Single-residue edits in a minibinder against a bacterial nuclear transport factor 2 family protein

Target sequence: MEKVEAYNKAWRLGVESNDFSLVDEIYHPDFKAVDAVSGVEVNIDAFKEALHTLKDSIIVTPAEALIENEDLLKAHRYNRYKEADIFNSVTVSLFYKDGKIINQETIFEELDYDPSQGRDWNWEDYE

Starting binder sequence: MTIEELKKEIKERLGLDIEEDLLAAFLLINGNNYEEVFSELKFVKENSDDKDFSIKDGKLEKSDIKNLMAFIAKYKKEQKKKQ

This is the structural model for those sequences.
Amino acid sequence: MEKVEAYNKAWRLGVESNDFSLVDEIYHPDFKAVDAVSGVEVNIDAFKEALHTLKDSIIVTPAEALIENEDLLKAHRYNRYKEADIFNSVTVSLFYKDGKIINQETIFEELDYDPSQGRDWNWEDYE
Amino acid sequence: MTIEELKKEIKERLGLDIEEDLLAAFLLINGNNYEEVFSELKFVKENSDDKDFSIKDGKLEKSDIKNLMAFIAKYKKEQKKKQ
Repeated sequence: MEKVEAYNKAWRLGVESNDFSLVDEIYHPDFKAVDAVSGVEVNIDAFKEALHTLKDSIIVTPAEALIENEDLLKAHRYNRYKEADIFNSVTVSLFYKDGKIINQETIFEELDYDPSQGRDWNWEDYE
Repeated sequence: MTIEELKKEIKERLGLDIEEDLLAAFLLINGNNYEEVFSELKFVKENSDDKDFSIKDGKLEKSDIKNLMAFIAKYKKEQKKKQ
């Protein structure tokens, strides 16, 4: 629970305020994410640039922990991209070194439905 | 492959000069899948004569993001029809 709460707080501040100070706090300075299919290496700055570019278009739900222990947070969230009406199911595995996130693996799945339908939340809760 | 190397490959293969921030956004939207990013950018180039959007001097900039997302939606709708 503590890891997923810190993760959510850090990225929520980034999305809402373009303030990535908490992201910088929880991520290891040697952090890298490598897409397994394409081999594109992305660093934390690439994620910040992406969120800043998408700040008026992206809605991100809080992640819910699936697995959380000393070395790993596996969590799930949804993204919506308003102009395109694209919905993603996003599963992230965050690997920790010295209490900081040093590696990330992400599985994105595009949904052909709005995942908020029939749920007790709505996208406006997270705008 | 780095984002800078991918940017160069996009220039070489598509003739598009894409701003790094915009490329990072496209990667995020597509789950860091650069083949999907290539397919979408090729679609944009081939359909950019639409009066709603045109590419000036082969440049795609951060401010183009909302218009380009409309093309992504169109591309994805067309891909679903092929299934």

The target was a bacterial protein of the nuclear transport factor 2 family, and the binder was a helical minibinder of 83 residues. No laboratory measurements were made: all structures were predicted, and every effect was judged from the computed interface.

The site had three parts. A strand and loop region, target residues A33 to V42, met the binder's N-terminus, its first helix and the loop after its second helix. A helical stretch, target residues A46 to S57, presented a largely nonpolar face to binder helices 2 and 4, with the acidic target residue E49 alongside. Further along, binder helix 4 reached target Y81, I86 and E110. Each mutant was made from the best design then available, called the parent, and was compared with it.

(1) With I3→R in helix 1, the binder was predicted to bind about as well as before. The isoleucine had only grazed target E41, V42 and A46, whereas the arginine formed a salt bridge with target E49. Binder E20 no longer lay near the like charge of that glutamate, but binder M1 lost its backbone hydrogen bonds to target G39 and E41. Better charge pairing may therefore have been offset by poorer backbone pairing at the N-terminus. The starting design remained the parent.

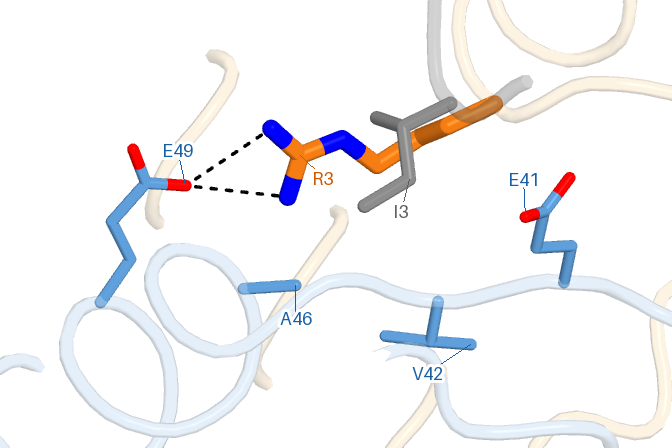
I3→R beside target E41, V42, A46 and E49, with the old side chain in gray, the new one in orange and target residues in blue. The close-ups each come from a single predicted structure, whose polar contacts are dashed; the text goes by what most predictions agree on, which may be fewer bonds.

(2) When the binder carried K62→L in helix 4, its predicted affinity fell sharply. The lysine had hydrogen-bonded to target H52 and rested against target T53. Leucine has no side-chain group that could supply such a bond, which may have contributed. However, the mutant could not be placed reliably on the target, so its contacts offered no test of that explanation. The edit was discarded.

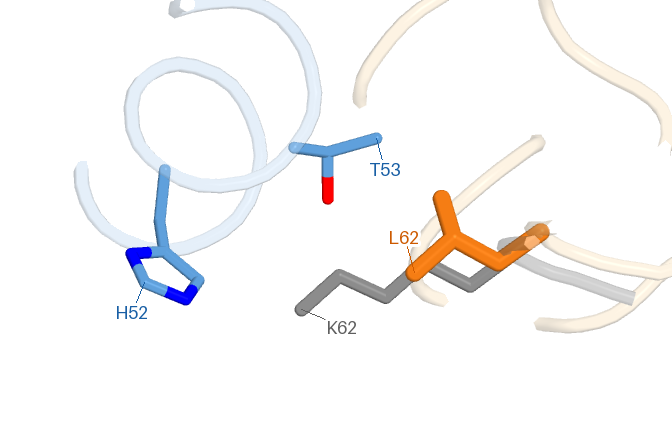
K62→L with target H52 and T53.

(3) Judged against the parent, N33→K in the loop after helix 2 conferred essentially no change in modelled binding. The asparagine had made glancing contact with target D35, and the lysine merely brushed target D35, S38 and F108. No salt bridge appeared despite the nearby aspartate, suggesting that this position was too peripheral for an added charge to matter. The edit was not kept.

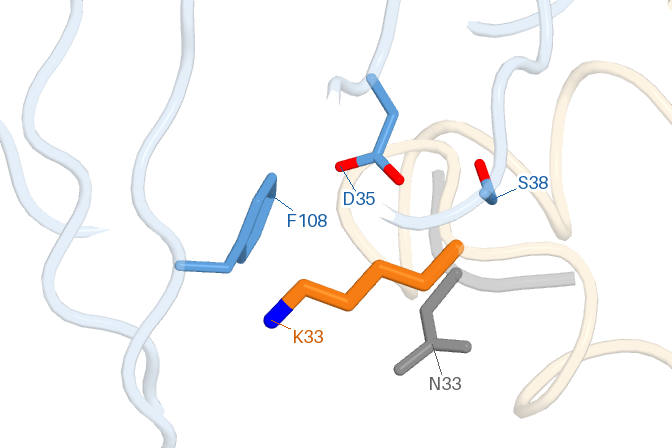
N33→K with target D35, S38 and F108.

(4) When M1→L was made at the N-terminus, computed binding stayed about level. Like methionine, leucine lay against target V40 and formed backbone-to-backbone hydrogen bonds with target G39 and E41. Such bonds do not involve the side chain, which probably explained why either nonpolar residue served. Elsewhere, binder A25 gained contact with target A50, and binder N32 lost contact with target D35. The parent was unchanged.

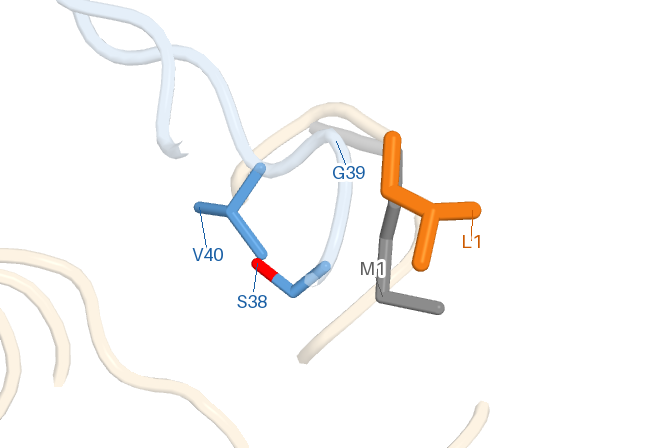
M1→L with target S38, G39 and V40.

(5) Once the binder acquired N32→L in the loop after helix 2, the complex was predicted to be more stable. The asparagine had sat against target D35 and made a backbone hydrogen bond to target S38. The leucine instead nestled against target A33 and V42, both nonpolar strand residues. A hydrophobic side chain probably covered this patch more favorably than a polar amide, which is costly to remove from water. The edit was carried forward, and this mutant became the parent.

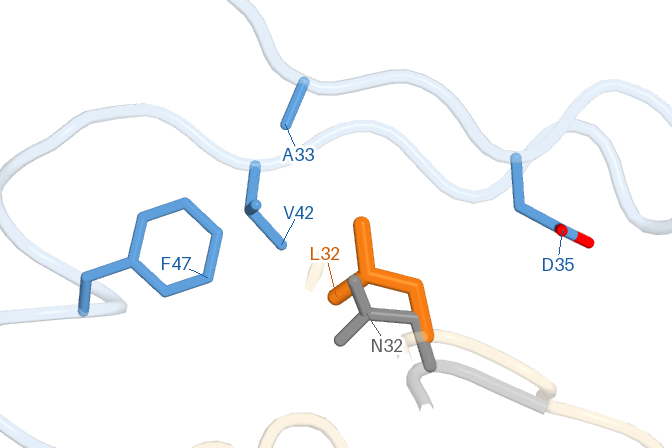
N32→L with target A33, D35, V42 and F47.

(6) As for I65→Y in helix 4, the binder ended up with far weaker predicted binding. The isoleucine had been seated on target T53 and L54. Tyrosine kept both neighbors and added a hydrogen bond to the backbone of target T53, so the contacts alone did not account for the loss. One possibility was that the large, flat ring fitted poorly in a space suited to a compact, branched side chain. Binder I65 was retained.

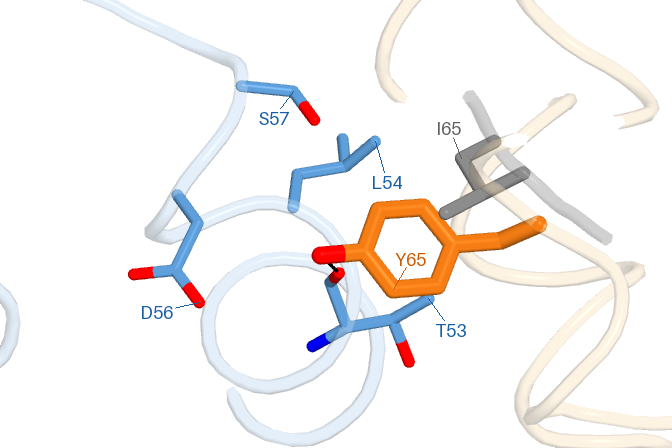
I65→Y with target T53, L54, D56 and S57.

(7) With the binder carrying A24→I in helix 2, its computed affinity dropped steeply. The alanine had lain against target A46 and A50, but the isoleucine kept only the first of these. Contacts also shifted across the site. Binder M1 lost its backbone bond with target E41, binder I3 its contact with target V42, and binder D21 its backbone hydrogen bond to target T53. Meanwhile, binder L32, M69 and K76 picked up target V34, I58 and Y81, respectively. Facing alanines let helices approach closely, so the added bulk probably pushed the binder out of position. The edit was dropped.

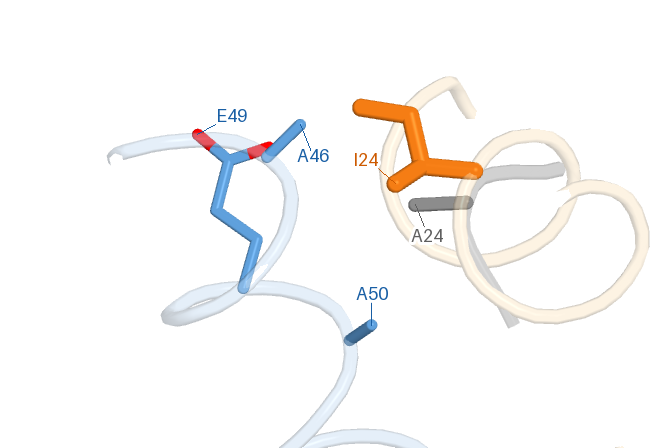
A24→I with target A46, E49 and A50.

(8) Relative to the parent, D21→A in helix 2 conferred improved predicted binding. The aspartate had made a backbone hydrogen bond to target T53, but had also pressed against target E49, bringing like charges together. Alanine only skimmed target E49, A50 and T53. Binder L27 gained contact with target V40, while binder L32 lost contact with target A33. Relief of repulsion or crowding, perhaps aided by alanine's preference for helices, seemed to outweigh the contacts given up. The mutant became the parent, now carrying both N32→L and D21→A.

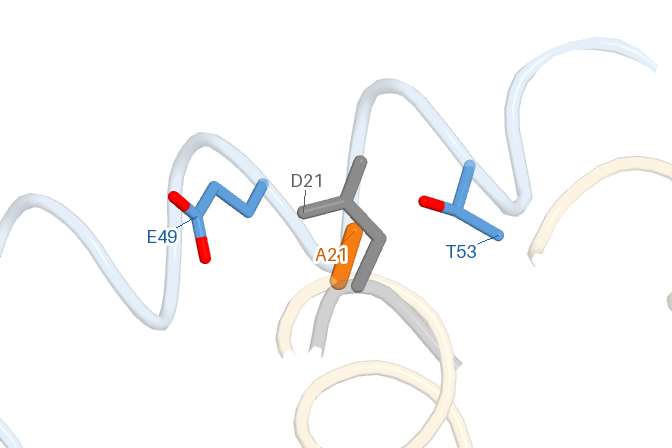
D21→A with target E49 and T53.

(9) On making L6→I in helix 1, modelled binding stayed roughly where it was. Both side chains leaned on target V40, and no other contact changed. The two residues share size and hydrophobicity but differ in branching, so this contact appeared to tolerate a modest change of shape. The parent kept L6.

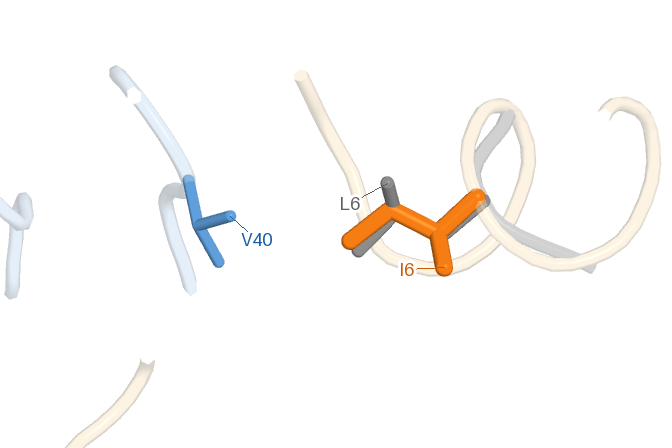
L6→I with target V40.

(10) After the binder acquired A21→T in helix 2, the complex was predicted to be much less stable. Where alanine had lightly touched target E49, A50 and T53, threonine sat firmly against target E49, and binder L32 regained target A33. Threonine is uncharged, so repulsion could not explain this result. Both aspartate and threonine are larger than alanine and less favorable in a helix, and both had pressed on the same glutamate. Small size or helix preference therefore seemed the likelier common requirement. Binder A21 was retained.

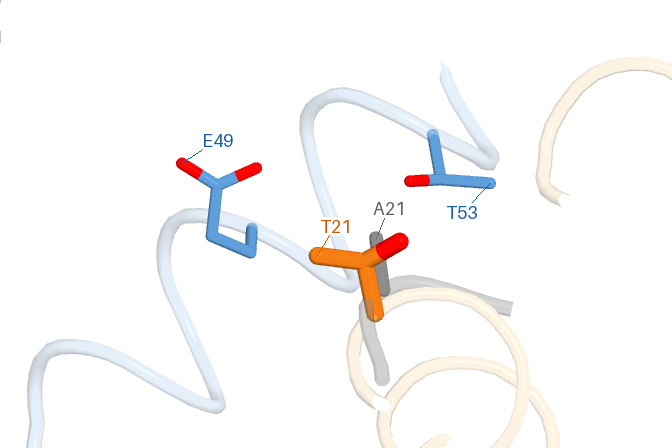
A21→T with target E49 and T53.

(11) In the case of I65→M in helix 4, the binder was computed to bind far worse. Methionine met target T53 and L54 just as isoleucine had, and the only contact lost was that of binder T2 with target E41. These changes explained little of so large an effect. Together with the tyrosine mutant, the result suggested that hydrophobicity was not enough here, and that a long, flexible chain could not reproduce isoleucine's fit. The edit was not carried forward.

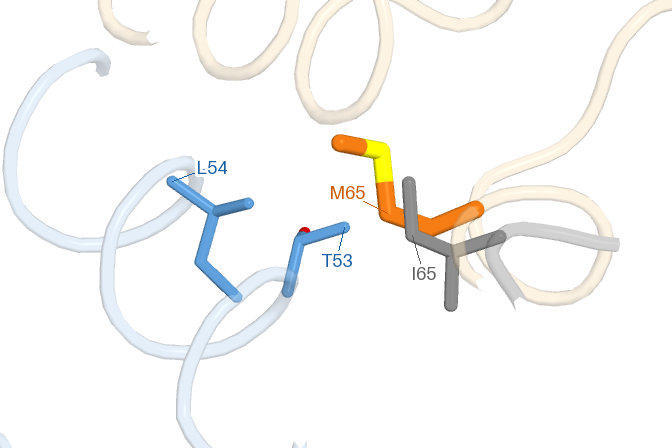
I65→M with target T53 and L54.

(12) When the binder bore L32→S in the loop after helix 2, its expected affinity fell greatly. In this parent, the leucine had rested on target D35 and V42, with a backbone hydrogen bond to target S38. Serine retained only a marginal contact with target S38. Binder T2, I3 and L6 also came away from target E41, V42 and V40, respectively, although binder A25 gained target A50. Since leucine had also outperformed asparagine, its nonpolar bulk plausibly anchored the binder on the strand region and helped keep the N-terminus in place. The parent kept L32.

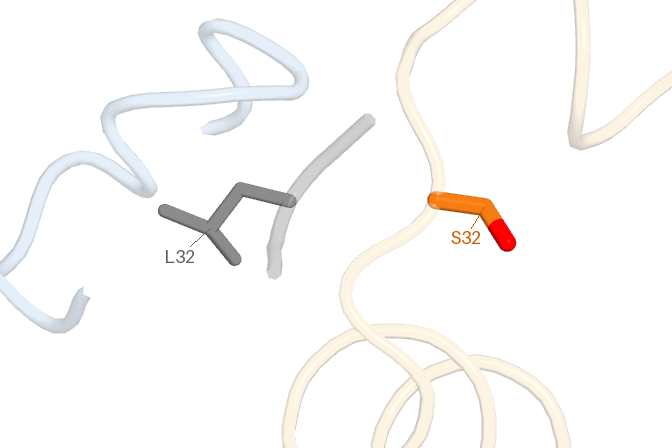
L32→S, with the old binder overlaid on the new pose and no target residue near enough to be drawn.

(13) Compared with the parent, K76→R in helix 4 conferred diminished predicted binding. The lysine had lain along target I86 and E110 and formed a salt bridge with the latter. Arginine preserved the bridge and the contact with target I86, but no longer fitted closely against target E110. Charge alone thus appeared insufficient, and the broad guanidinium group may have suited this spot less well than lysine's slimmer tip. The edit was discarded.

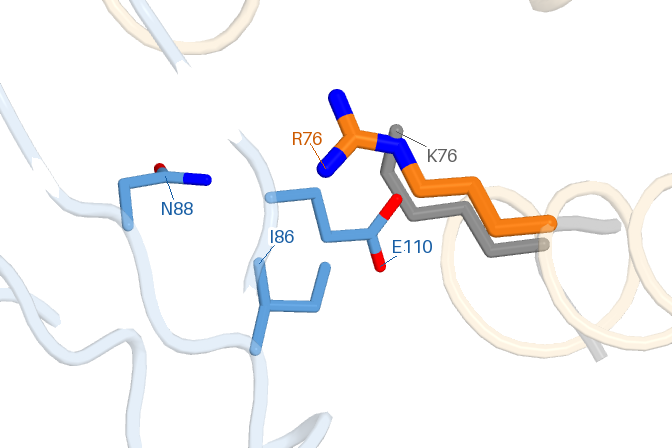
K76→R with target I86, N88 and E110.

(14) When K80→E was introduced near the end of helix 4, computed binding went down. The lysine had been just within reach of target L111 and D112, whereas the glutamate made no consistent contact with the target. Charges act beyond touching distance, and this part of the target carried the acidic E110 and D112. The reversal therefore probably replaced a loose attraction with repulsion. Binder K80 was retained.

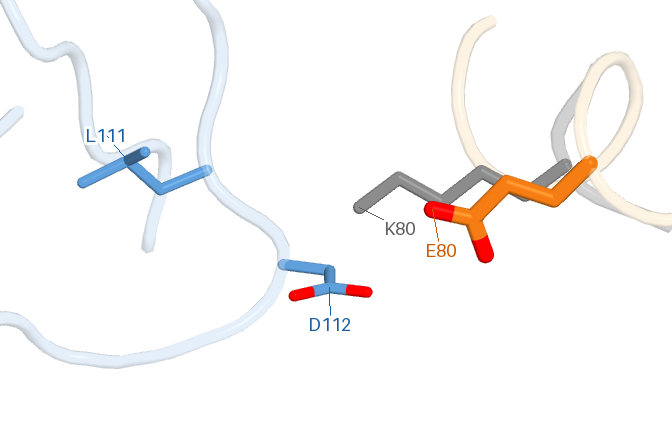
K80→E with target L111 and D112.

(15) Once the binder took on E20→N in helix 2, the modelled complex was less stable. The glutamate had been close to the like charge of target E49, and the asparagine had no lasting contact with the target. Removing that repulsion might have been expected to help, so the contacts did not explain the outcome. Asparagine's lower helix propensity was one possible cause. The parent was unchanged.

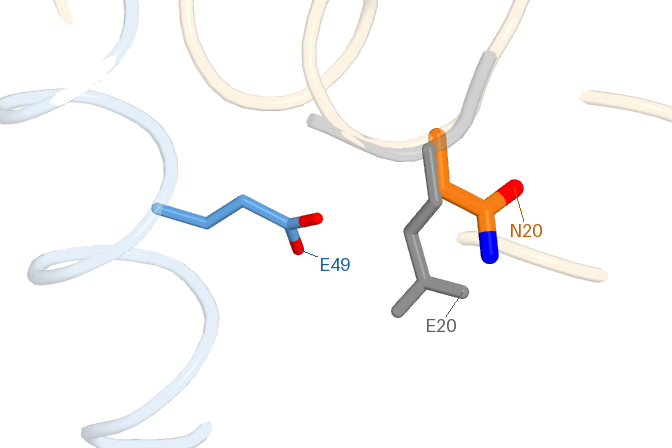
E20→N with target E49.

(16) With I65→A in helix 4, the binder ended up with much poorer predicted binding. Isoleucine had covered target T53 and L54, whereas alanine scarcely reached the former. Binder M1 lost its backbone bond with target G39, and binder T2 and L32 lost target E41 and V42, respectively. New contacts of binder A25 with target A50 and binder M69 with target L54 did not compensate, nor did a salt bridge between binder K80 and target E110. The binder may have shifted to fill the vacated space. With smaller, longer and aromatic replacements all disfavored, the position appeared to depend on isoleucine's shape. The edit was dropped.

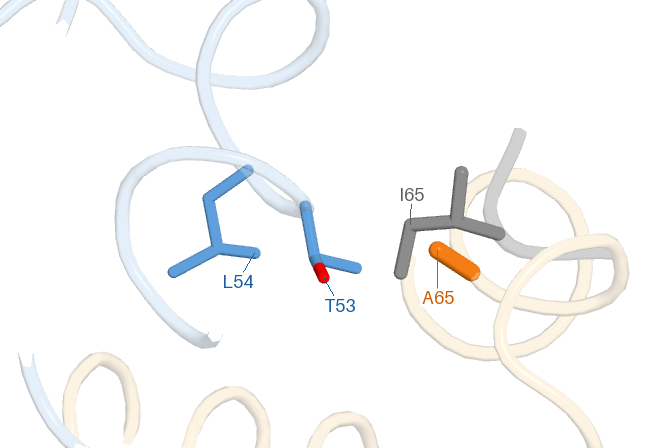
I65→A with target T53 and L54.

(17) When the binder carried I72→A in helix 4, its predicted affinity fell markedly. The isoleucine had only grazed target I86, and alanine had no persistent target contact. Binder K76, one turn along the helix, lost its hold on target I86, while binder K66 gained a salt bridge with target E83. So slight a direct contact hardly explained the loss, and the isoleucine may instead have supported the binder's own packing and the placement of helix 4. The edit was not kept.

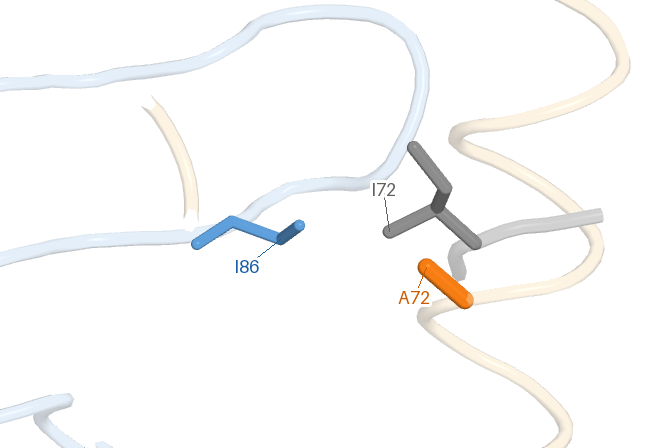
I72→A with target I86.

The best design overall was mutant 8, which combined N32→L with D21→A. It was predicted to bind far better than the starting design, and its interface was modelled with confidence.

Final binder sequence: MTIEELKKEIKERLGLDIEEALLAAFLLINGLNYEEVFSELKFVKENSDDKDFSIKDGKLEKSDIKNLMAFIAKYKKEQKKKQ

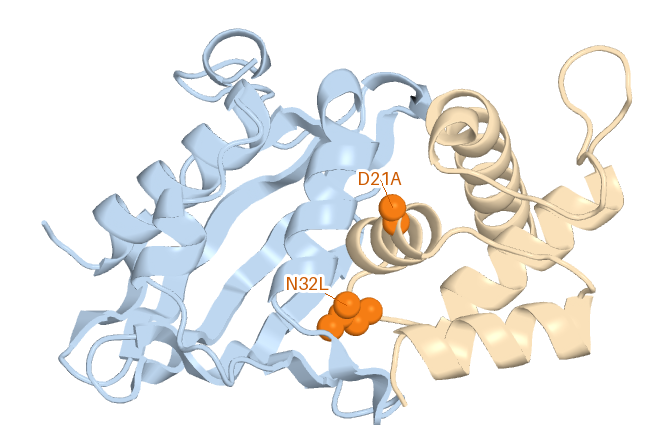
The whole final complex, with the target in pale blue, the binder in pale orange and the side chains changed by D21→A and N32→L as orange spheres.

Taken together, the predictions favored a closely fitted nonpolar surface against the target's helical stretch. Binder A24, A25, L28, I29 and I65 covered target A46, F47, A50, T53 and L54. Of the residues tried, alanine was preferred at binder positions 21 and 24, and isoleucine at 65. On the strand region, the predictions favored leucine at binder position 32 against target V42. The backbone of binder residue 1 paired with target G39 and E41, and conservative nonpolar exchanges were tolerated at binder positions 1 and 6. Along binder helix 4, the favored residues were lysine at 76 against target I86 and E110, lysine at 80 near target D112, and isoleucine at 72. Lysine was also preferred to leucine at binder position 62, although this was tested only in the starting design.

For the binder, the predictions argued against added bulk at 21 or 24, a changed shape at 65, a small polar residue at 32, truncation at 72, arginine at 76 and a negative charge at 80. They also gave no general reward for improving charge pairing with target E49: arginine at binder position 3 brought no net gain, and asparagine at 20 was worse than glutamate. Above all, the predictions favored side chains whose size and shape matched this target's nonpolar patches.